# Nanobody mutants against an anti-anti-sigma factor

Target, an anti-anti-sigma factor from Streptosporangiales: MTLLSIAIHPFHGFCLVRLAGDLAGDTREPWARTVDGDLLGSGRSRIVVDAARLGFCDLSGLRALMASQRRAEGMGGALRLIGVQGALARLIVVAQVVDQFPPYSGLAHASSWPRPP

Starting nanobody, numbered sequentially along its chain: QVQLVEYGGGSVQAGGYLRLSCVASGSVSSILIVGWYRQAPGKERELVASIHSEIGPDYADSVKGRFTISRDNAKNTVYLQMNSLKPEDTAVYYCAAETLYRVGYDYWGQGTQVTVSS

Predicted complex (target, then binder):
């Protein structure tokens, strides 16, 4: 049973992705369709993910975030997290990937990319 | 728990201007994002402009340079200034809000008709 809600908000220079529910093995397909398909597939590679309403995340979910981040970086962008708490926060520490997902204080901080030329 | 009411729709000639207002009441401190959408007959609803509480606005390509979204926090009102109006801007315009507590636009106004005649 899929329990992941995803809202996409395009802004100048980046896209905000807000999550609610579970990011896990059985919700990986909605994540991939939206982020890998719709956003990255359309060339939007500067992504801020708001995980404040994410109730659960497992290793499959973290791997999905990392894969999308690598693809965004390969396109010259980034995938940054805000609102990290609960299971996702613990997984980031246990998996030793804090350098890949540093803490941001909020959307203004996480979205402060230089303007494109 | 959030109520939105649109004002300012009407009929104008091509090249004219209108200013729409979206007045919020209820749990207004929970509002994170306000968007203006429009829907012409027989077409899907489309996002026109949006504004986030922490960052600046964003616009659909079809309205860039002609429309401006702005927010007056003291009045709990979001405006859409529409300049250089074209017949293809004719639609019902809706404001919508996404709150801190739920993902997705859960609150919608009733809509206001904008008609641009050539």
């Amino acid at each position: 049973m899929t329990l992941l809600s995803i809202a996409i908000h395009p802004f100048h220079g980046f896209c905000l992705v807000r999550l609610a529910g579970d990011l896990a093995g059985d919700t990986r397909e909605p994540w991939a369709r939206t982020v890998d398909g719709d956003l990255l597939g359309s060339g939007r590679s500067r992504i801020v993910v708001d995980a404040a309403r994410l109730g659960f995340c497992d290793l499959s979910g973290l791997r999905a975030l990392m894969a999308s981040q690598r693809r965004a970086e390969g396109m010259g962008g980034a995938l940054r997290l805000i609102g990290v708490q609960g299971a996702l926060a613990r997984l980031i520490v246990v998996a030793q990937v804090v350098d890949q997902f540093p803490p941001y204080s909020g959307l203004a901080h996480a979205s402060s990319w230089p303007r494109p030329p | 728990q959030v109520q939105l009411v649109e004002y300012g729709g009407g009929s104008v000639q091509a090249g004219g201007y209108l200013r729409l207002s979206c007045v919020a009441s209820g749990s207004v401190s929970s509002i994170l994002i306000v968007g203006w959408y429009r829907q012409a007959p027989g077409k899907e609803r489309e996002l026109v402009a949006s504004i986030h509480s922490e960052i600046g606005p964003d616009y659909a390509d079809s309205v860039k340079g002609r429309f401006t979204i702005s927010r007056d926090n003291a009045k709990n009102t979001v405006y859409l200034q529409m300049n250089s109006l074209k017949p293809e801007d004719t639609a019902v315009y809706y404001c919508a809000a996404e709150t801190l507590y739920r993902v997705g636009y859960d609150y919608w106004g009733q809509g206001t008709q904008v008609t641009v005649s050539s």

All structures and binding effects here are computed predictions, not measurements.

## 1. D58L/V103Q

Does this mutant weaken or strengthen the nanobody's association with the target?

Prediction: It weakens it greatly, leaving no reliable pose. In the starting design, our first reference, CDR2's Asp58 touches target Pro10 and Phe11 and hydrogen-bonds to target His12's backbone. CDR3's Val103 packs against target Ser5, Ala7, Arg18, Leu19 and Ala20. Leucine cannot make that bond and glutamine brings polarity to a packing site, so either could be responsible.

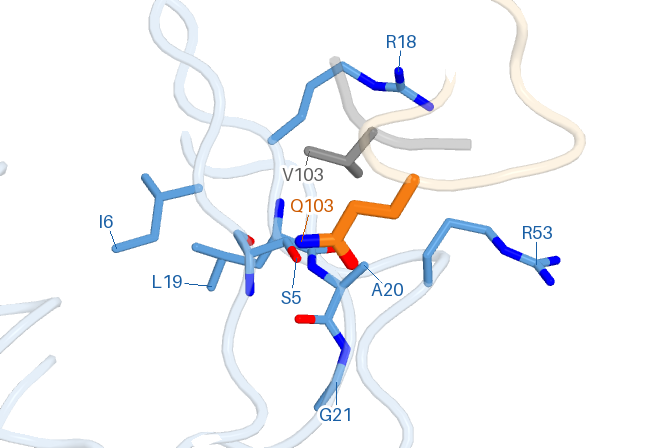
V103Q overlaid on the reference pose near target Ser5 and Arg18 to Ala20, with the old side chain gray, the new orange and target residues blue. Only one of the repeated predictions is pictured each time, with dashes for its possible hydrogen bonds; the description keeps to bonds found in a majority of the models.

## 2. I55T/L100M

Does I55T/L100M favour binding or disfavour it?

Prediction: It strongly disfavours it, and no dependable pose emerges. Ile55 in CDR2 lies against target Phe11, Phe14 and Leu107, a hydrophobic patch that probably suits threonine poorly. Leu100 in CDR3 bonds to target Arg18 through its backbone, which methionine could also do.

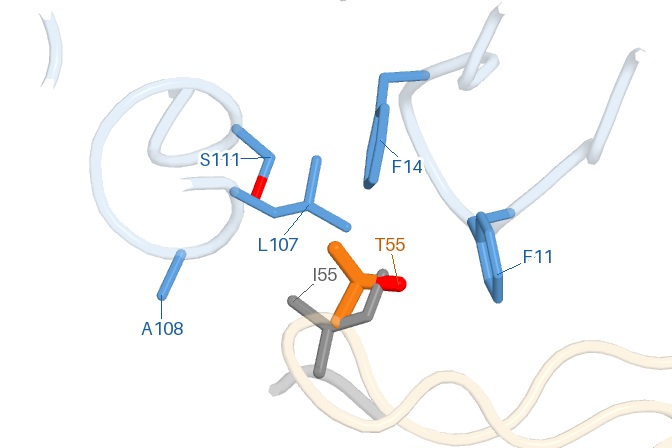
I55T overlaid on the reference pose beside target Phe11, Phe14 and Leu107.

## 3. L32V/T99S

Is the nanobody a worse binder than the reference after L32V/T99S?

Prediction: Yes, it binds worse, and its placement is uncertain. Both original residues meet target Arg18, Leu32 by packing from CDR1 and Thr99 through a CDR3 backbone hydrogen bond. Smaller side chains may support this region less well.

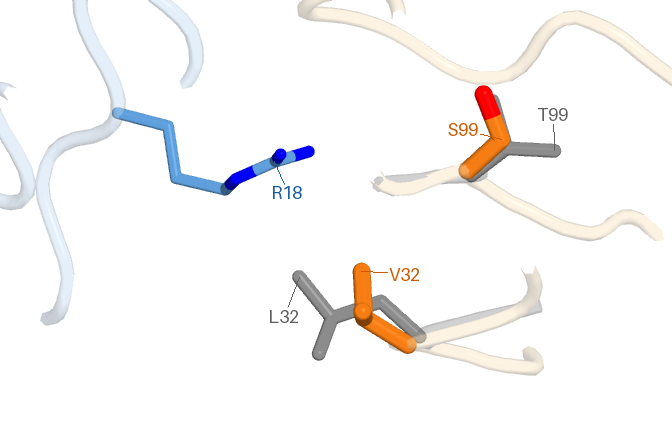
L32V and T99S beside target Arg18.

## 4. I55V/D58V

Does I55V/D58V weaken or strengthen the association?

Prediction: It does neither. The binder's Val55 still reaches target Phe11, Phe14 and Leu107. Val58 keeps target Phe11 but loses Pro10 and the bond to His12, so that bond appears dispensable here.

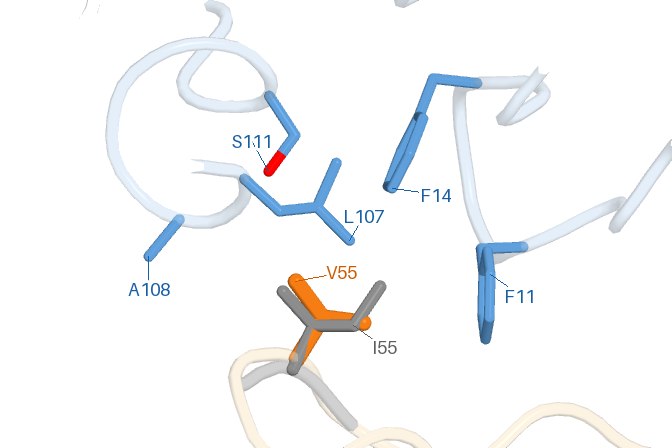
I55V beside target Phe11, Phe14 and Leu107.

## 5. L100E/Y105F

Is binding favoured or disfavoured by L100E/Y105F?

Prediction: Favoured, and this mutant becomes the reference. In CDR3, Glu100 retains the backbone bond to target Arg18, and Phe105 packs on target His9 as tyrosine did. Unchanged contacts leave the gain unexplained, though a negative charge near Arg18 might help.

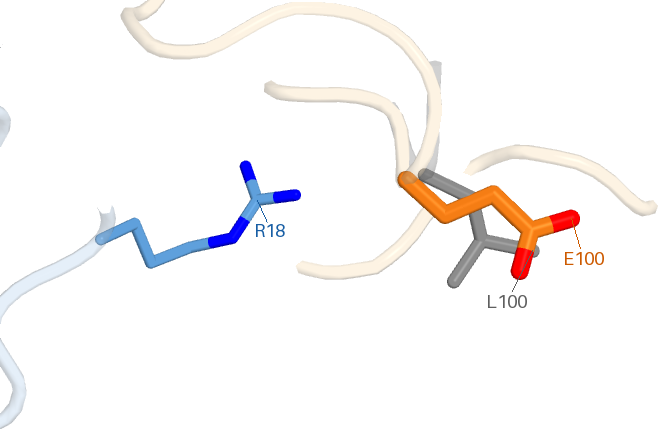
L100E beside target Arg18.

## 6. L32V/Y101W

Does L32V/Y101W make a worse binder than the reference?

Prediction: Yes, it binds worse. The binder's shorter Val32 only grazes target Arg18, and Glu100 loses its backbone bond there. Trp101 in CDR3, like tyrosine, scarcely reaches target Arg53. Two setbacks involving L32V suggest that leucine's reach matters, though neither isolates it.

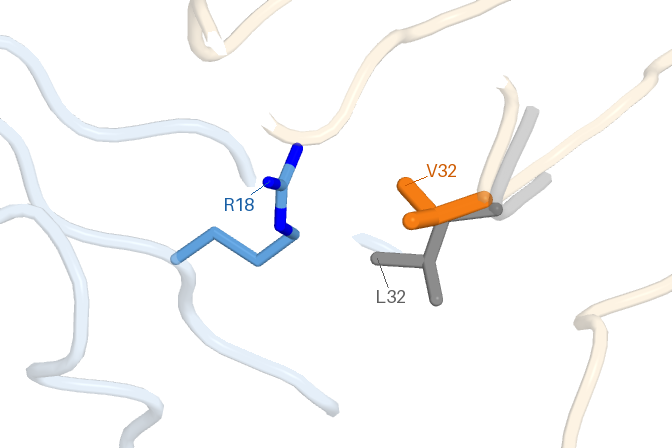
L32V beside target Arg18.

## 7. S50N/D106N

Does the S50N/D106N mutant weaken or strengthen the association?

Prediction: It strengthens it, and both changes are kept. CDR2's Ser50 only brushes the target, whereas the longer Asn50 hydrogen-bonds to target Pro10's backbone and packs on Phe11, a plausible source of the gain. Framework Leu47 also meets Pro10, although the binder's Arg102 loses its bond to target Arg18 and Val103 its contact with target Ile6. CDR3 position 106 has no steady contact before or after.

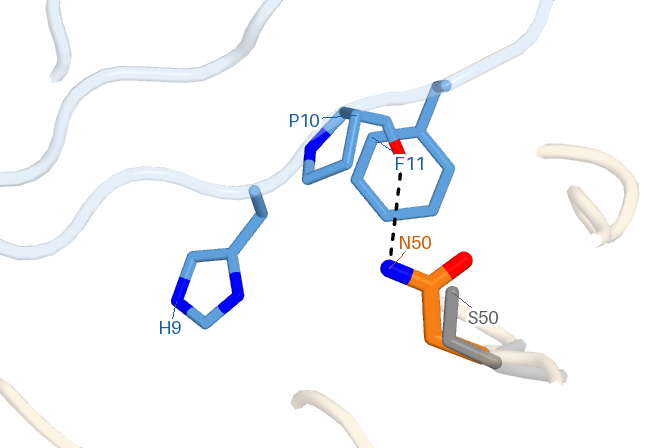
S50N beside target His9, Pro10 and Phe11.

## 8. S53R/G56A

Does S53R/G56A favour binding or disfavour it?

Prediction: It favours it, giving a new reference. In the binder's CDR2, neither serine nor arginine at 53 makes steady contact, and Ala56, like glycine, only skims target Phe11. The binder's Asp58 gains packing on target His12. The benefit may be indirect, perhaps from alanine stiffening the loop.

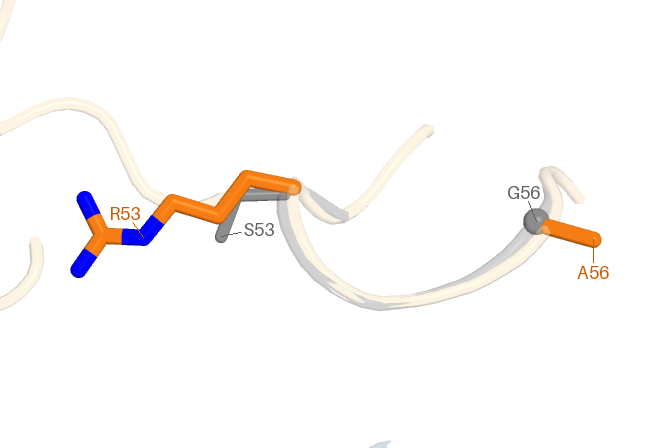
S53R and G56A, with no target residue near enough to draw.

## 9. E54S/Y101S

Is the nanobody a worse binder after E54S/Y101S?

Prediction: No, it binds about the same, and the reference stays. CDR2's Glu54 packs on target Leu107 and hydrogen-bonds to the backbone of helix residues Leu107 and Ala108, while Ser54 merely grazes Ala108. The binder's position 101 remains peripheral to target Arg53. Neither original side chain seems essential.

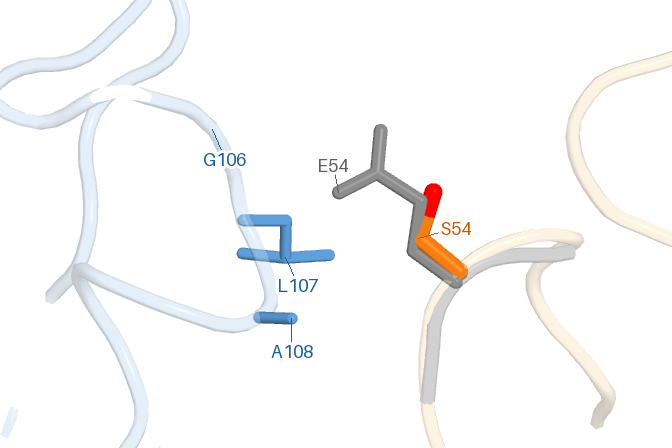
E54S beside target Gly106, Leu107 and Ala108.

## 10. H52F/I55F

Does H52F/I55F weaken or strengthen the association?

Prediction: It weakens it sharply. In CDR2, Phe52 keeps histidine's contacts with target Phe11 and Leu107 and adds Leu16, but Phe55 loses Phe11, and Glu54 loses its hold on the target helix. New links from the binder's Ala56 to target His12 and Asp58 to target Arg44 do not compensate. Two bulky rings may displace the loop.

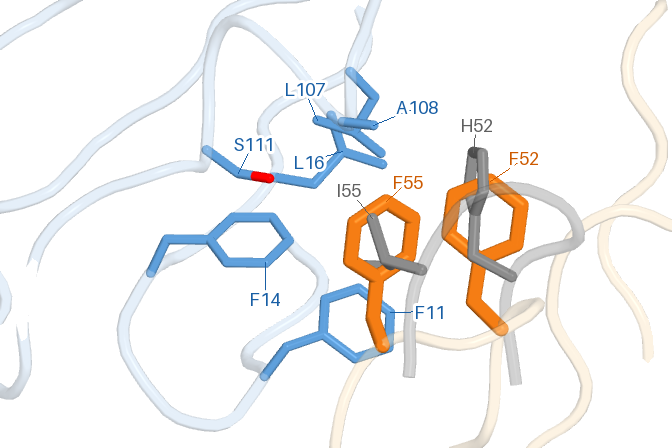
H52F and I55F among target Phe11, Phe14, Leu16 and Leu107.

## 11. N50D/H52F

Is binding favoured or disfavoured by N50D/H52F?

Prediction: Heavily disfavoured, with no trustworthy pose. Aspartate lacks the hydrogen-bond donor that the binder's Asn50 presumably offers target Pro10's backbone, and it puts a charge beside target Phe11. Replacing the binder's His52 may also contribute.

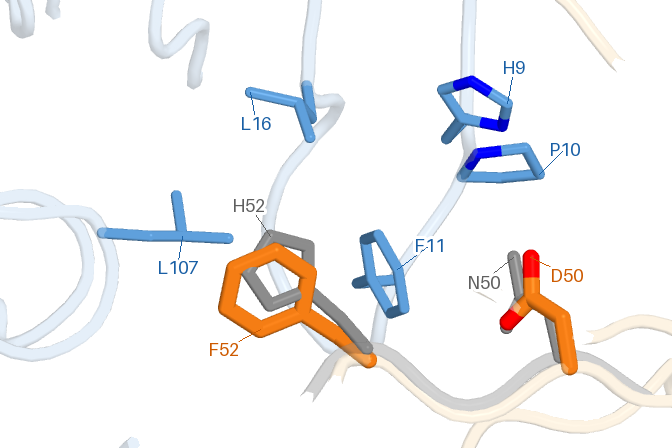
N50D and H52F overlaid on the reference pose near target Pro10, Phe11 and Leu107.

## 12. N50S/N106D

Does N50S/N106D leave a worse binder than the reference?

Prediction: Yes, it binds worse. Reversing mutant 7 removes the binder's bond to target Pro10 and loosens packing on Pro10, Phe11 and His12, while position 106 still has no steady contact. The binder's Arg102 and Val103 regain target Arg18 and Ile6, respectively, apparently a poor exchange.

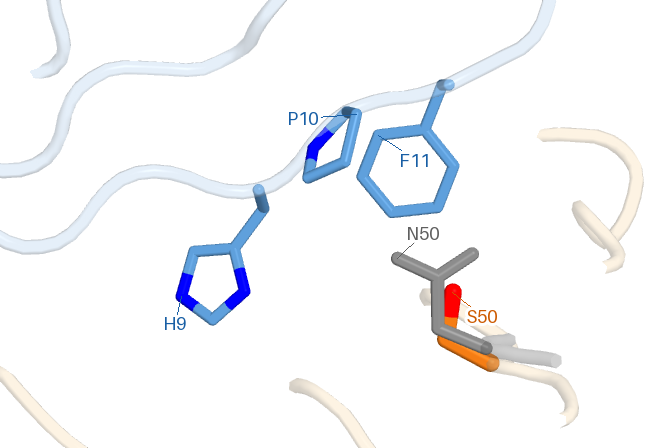
N50S beside target His9, Pro10 and Phe11.

## 13. N50M/E98N

Does the N50M/E98N mutant weaken or strengthen the association?

Prediction: It weakens it severely, and no convincing pose remains. CDR3's Glu98 packs against target His9 and Arg18, hydrogen-bonding to the first and forming a salt bridge with the second. Neutral asparagine cannot form that bridge, and methionine cannot replace the bond from the binder's Asn50 to target Pro10.

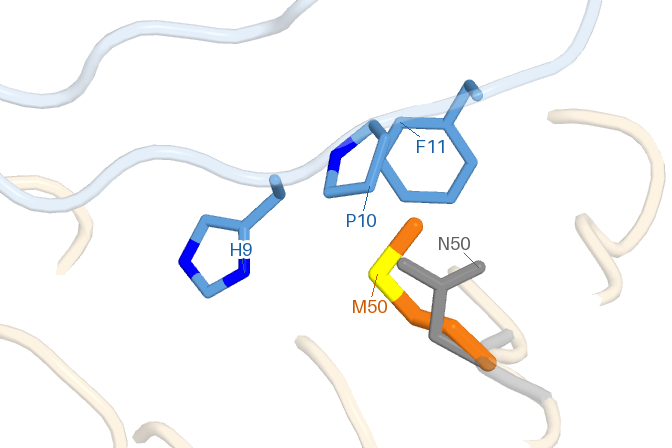
N50M overlaid on the reference pose beside target His9, Pro10 and Phe11.

## 14. E98K/Y101H

Does E98K/Y101H favour binding or disfavour it?

Prediction: It strongly disfavours it, leaving the pose unresolved. Lysine at binder position 98 would set a positive charge against target Arg18. That seems the likelier cause, since the binder's Tyr101 hardly touches the target and gives way to serine in mutant 9 without evident cost.

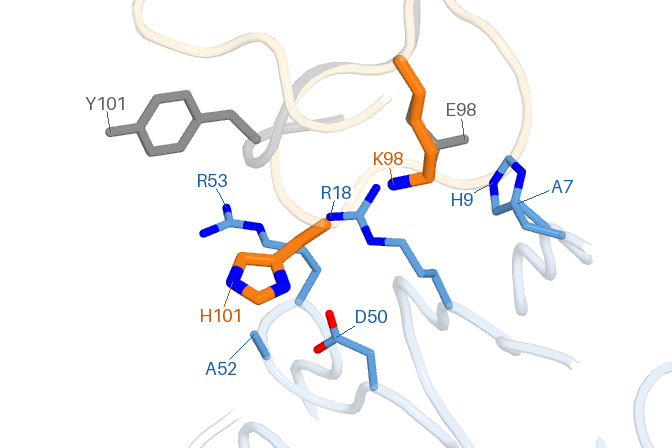
E98K and Y101H overlaid on the reference pose near target His9, Arg18 and Arg53.

## 15. H52V/I55F

Is the nanobody a worse binder after H52V/I55F?

Prediction: Yes, far worse. The binder's Val52 still touches target Phe11 and Leu107, but Phe55 loses both Phe11 and Phe14. The binder's Glu54 also lets go of target Leu107, and Leu47 of target Pro10. Phe55 thus seems to fit badly even beside a small neighbour, though losing His52 may matter too.

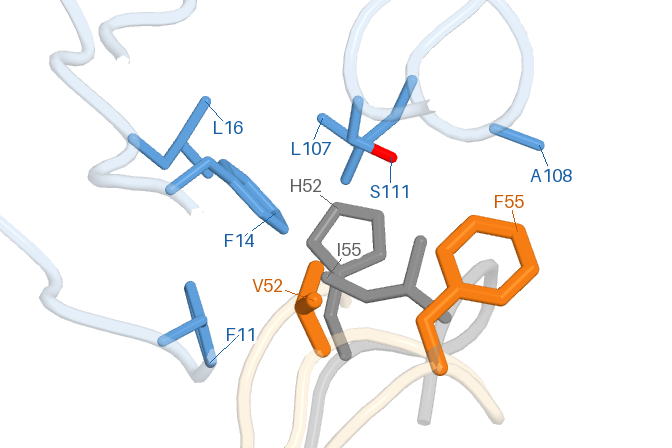
H52V and I55F near target Phe11, Phe14 and Leu107.

## 16. R102D/V103Y

Does R102D/V103Y weaken or strengthen the association?

Prediction: It weakens it greatly. In CDR3, Asp102 gains a backbone bond to target Arg18, and Tyr101 packs on target Arg53. Tyr103 keeps most of valine's contacts but loses target Ala7. The ring may be too large for this strand surface, though the contacts hardly explain so large a drop.

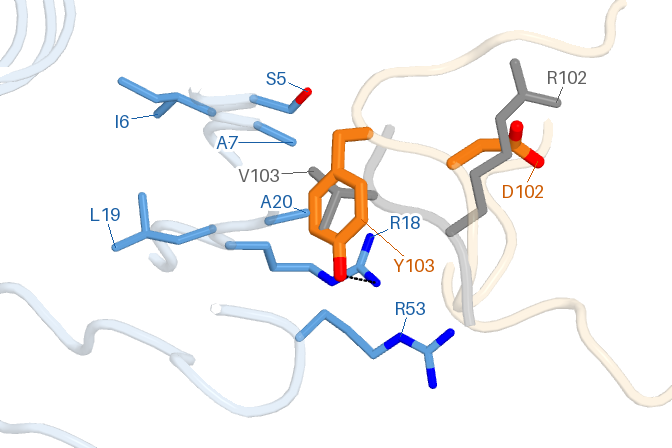
R102D and V103Y near target Ser5, Ala7, Arg18 and Arg53.

## 17. I55Y/E98R

Is binding favoured or disfavoured by I55Y/E98R?

Prediction: Strongly disfavoured, with no credible pose. The binder's Tyr55 may crowd the patch around target Phe11 and Phe14, while Arg98 would repel target Arg18 instead of pairing with it. Either could suffice.

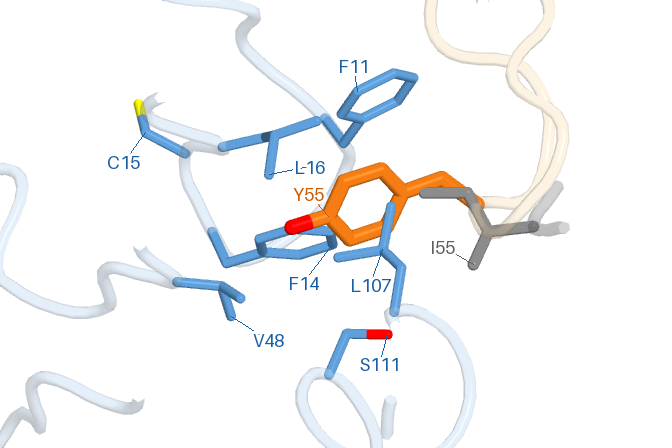
I55Y overlaid on the reference pose among target Phe11, Phe14 and Leu107.

## 18. R102S/V103L

Does R102S/V103L make a worse binder than the reference?

Prediction: Yes, it binds worse. The binder's Ser102 gains a backbone bond to target Arg18, and Leu103 trades target Arg53 for Ile6. The contacts give no clear cause; valine's compact shape, or the binder's Arg102 side chain, may matter.

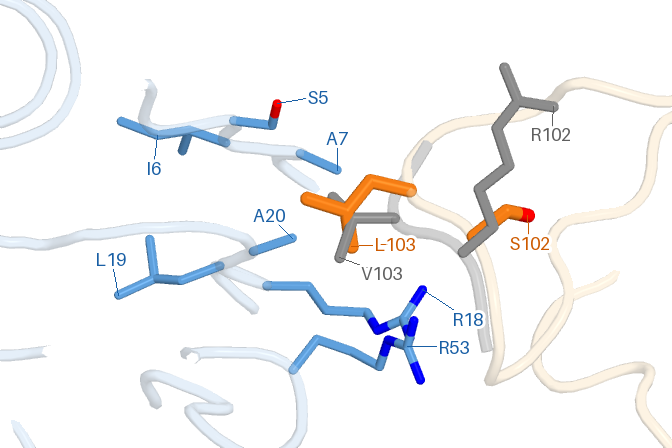
R102S and V103L near target Ile6, Arg18 and Arg53.

## What this target wants

The best design is mutant 8, carrying S50N/S53R/G56A/L100E/Y105F/D106N. It is predicted to bind far better than the start, with a confidently modelled interface.

Final sequence: QVQLVEYGGGSVQAGGYLRLSCVASGSVSSILIVGWYRQAPGKERELVANIHREIAPDYADSVKGRFTISRDNAKNTVYLQMNSLKPEDTAVYYCAAETEYRVGFNYWGQGTQVTVSS

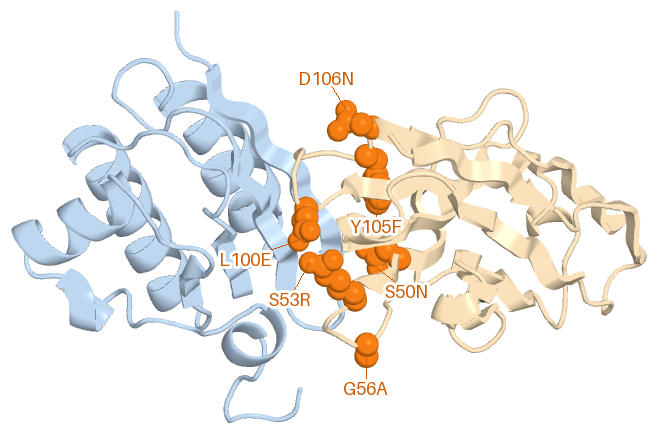
The final complex, with the target pale blue, the binder pale orange and side chains that differ from the start as orange spheres.

Because changes come in pairs, preferences at single positions are inferred. Around target His9 and Arg18, the predictions favour a negatively charged Glu98 on the binder, supported by Leu32's reach, packing from Ile33 and Phe105, and backbone bonds from positions 99 and 100. Compact Val103 suits the neighbouring strand surface.

Around target Pro10, Phe11, Phe14 and Leu107, they favour a hydrogen-bond donor, asparagine, at binder position 50, histidine at 52, and isoleucine or valine at 55. Binder positions 54, 58 and 101 tolerate some substitutions.

The predictions argue against neutral or positive residues at binder position 98, aromatic or polar ones at 55, and larger ones at 103. Extra contacts alone do not assure better predicted binding.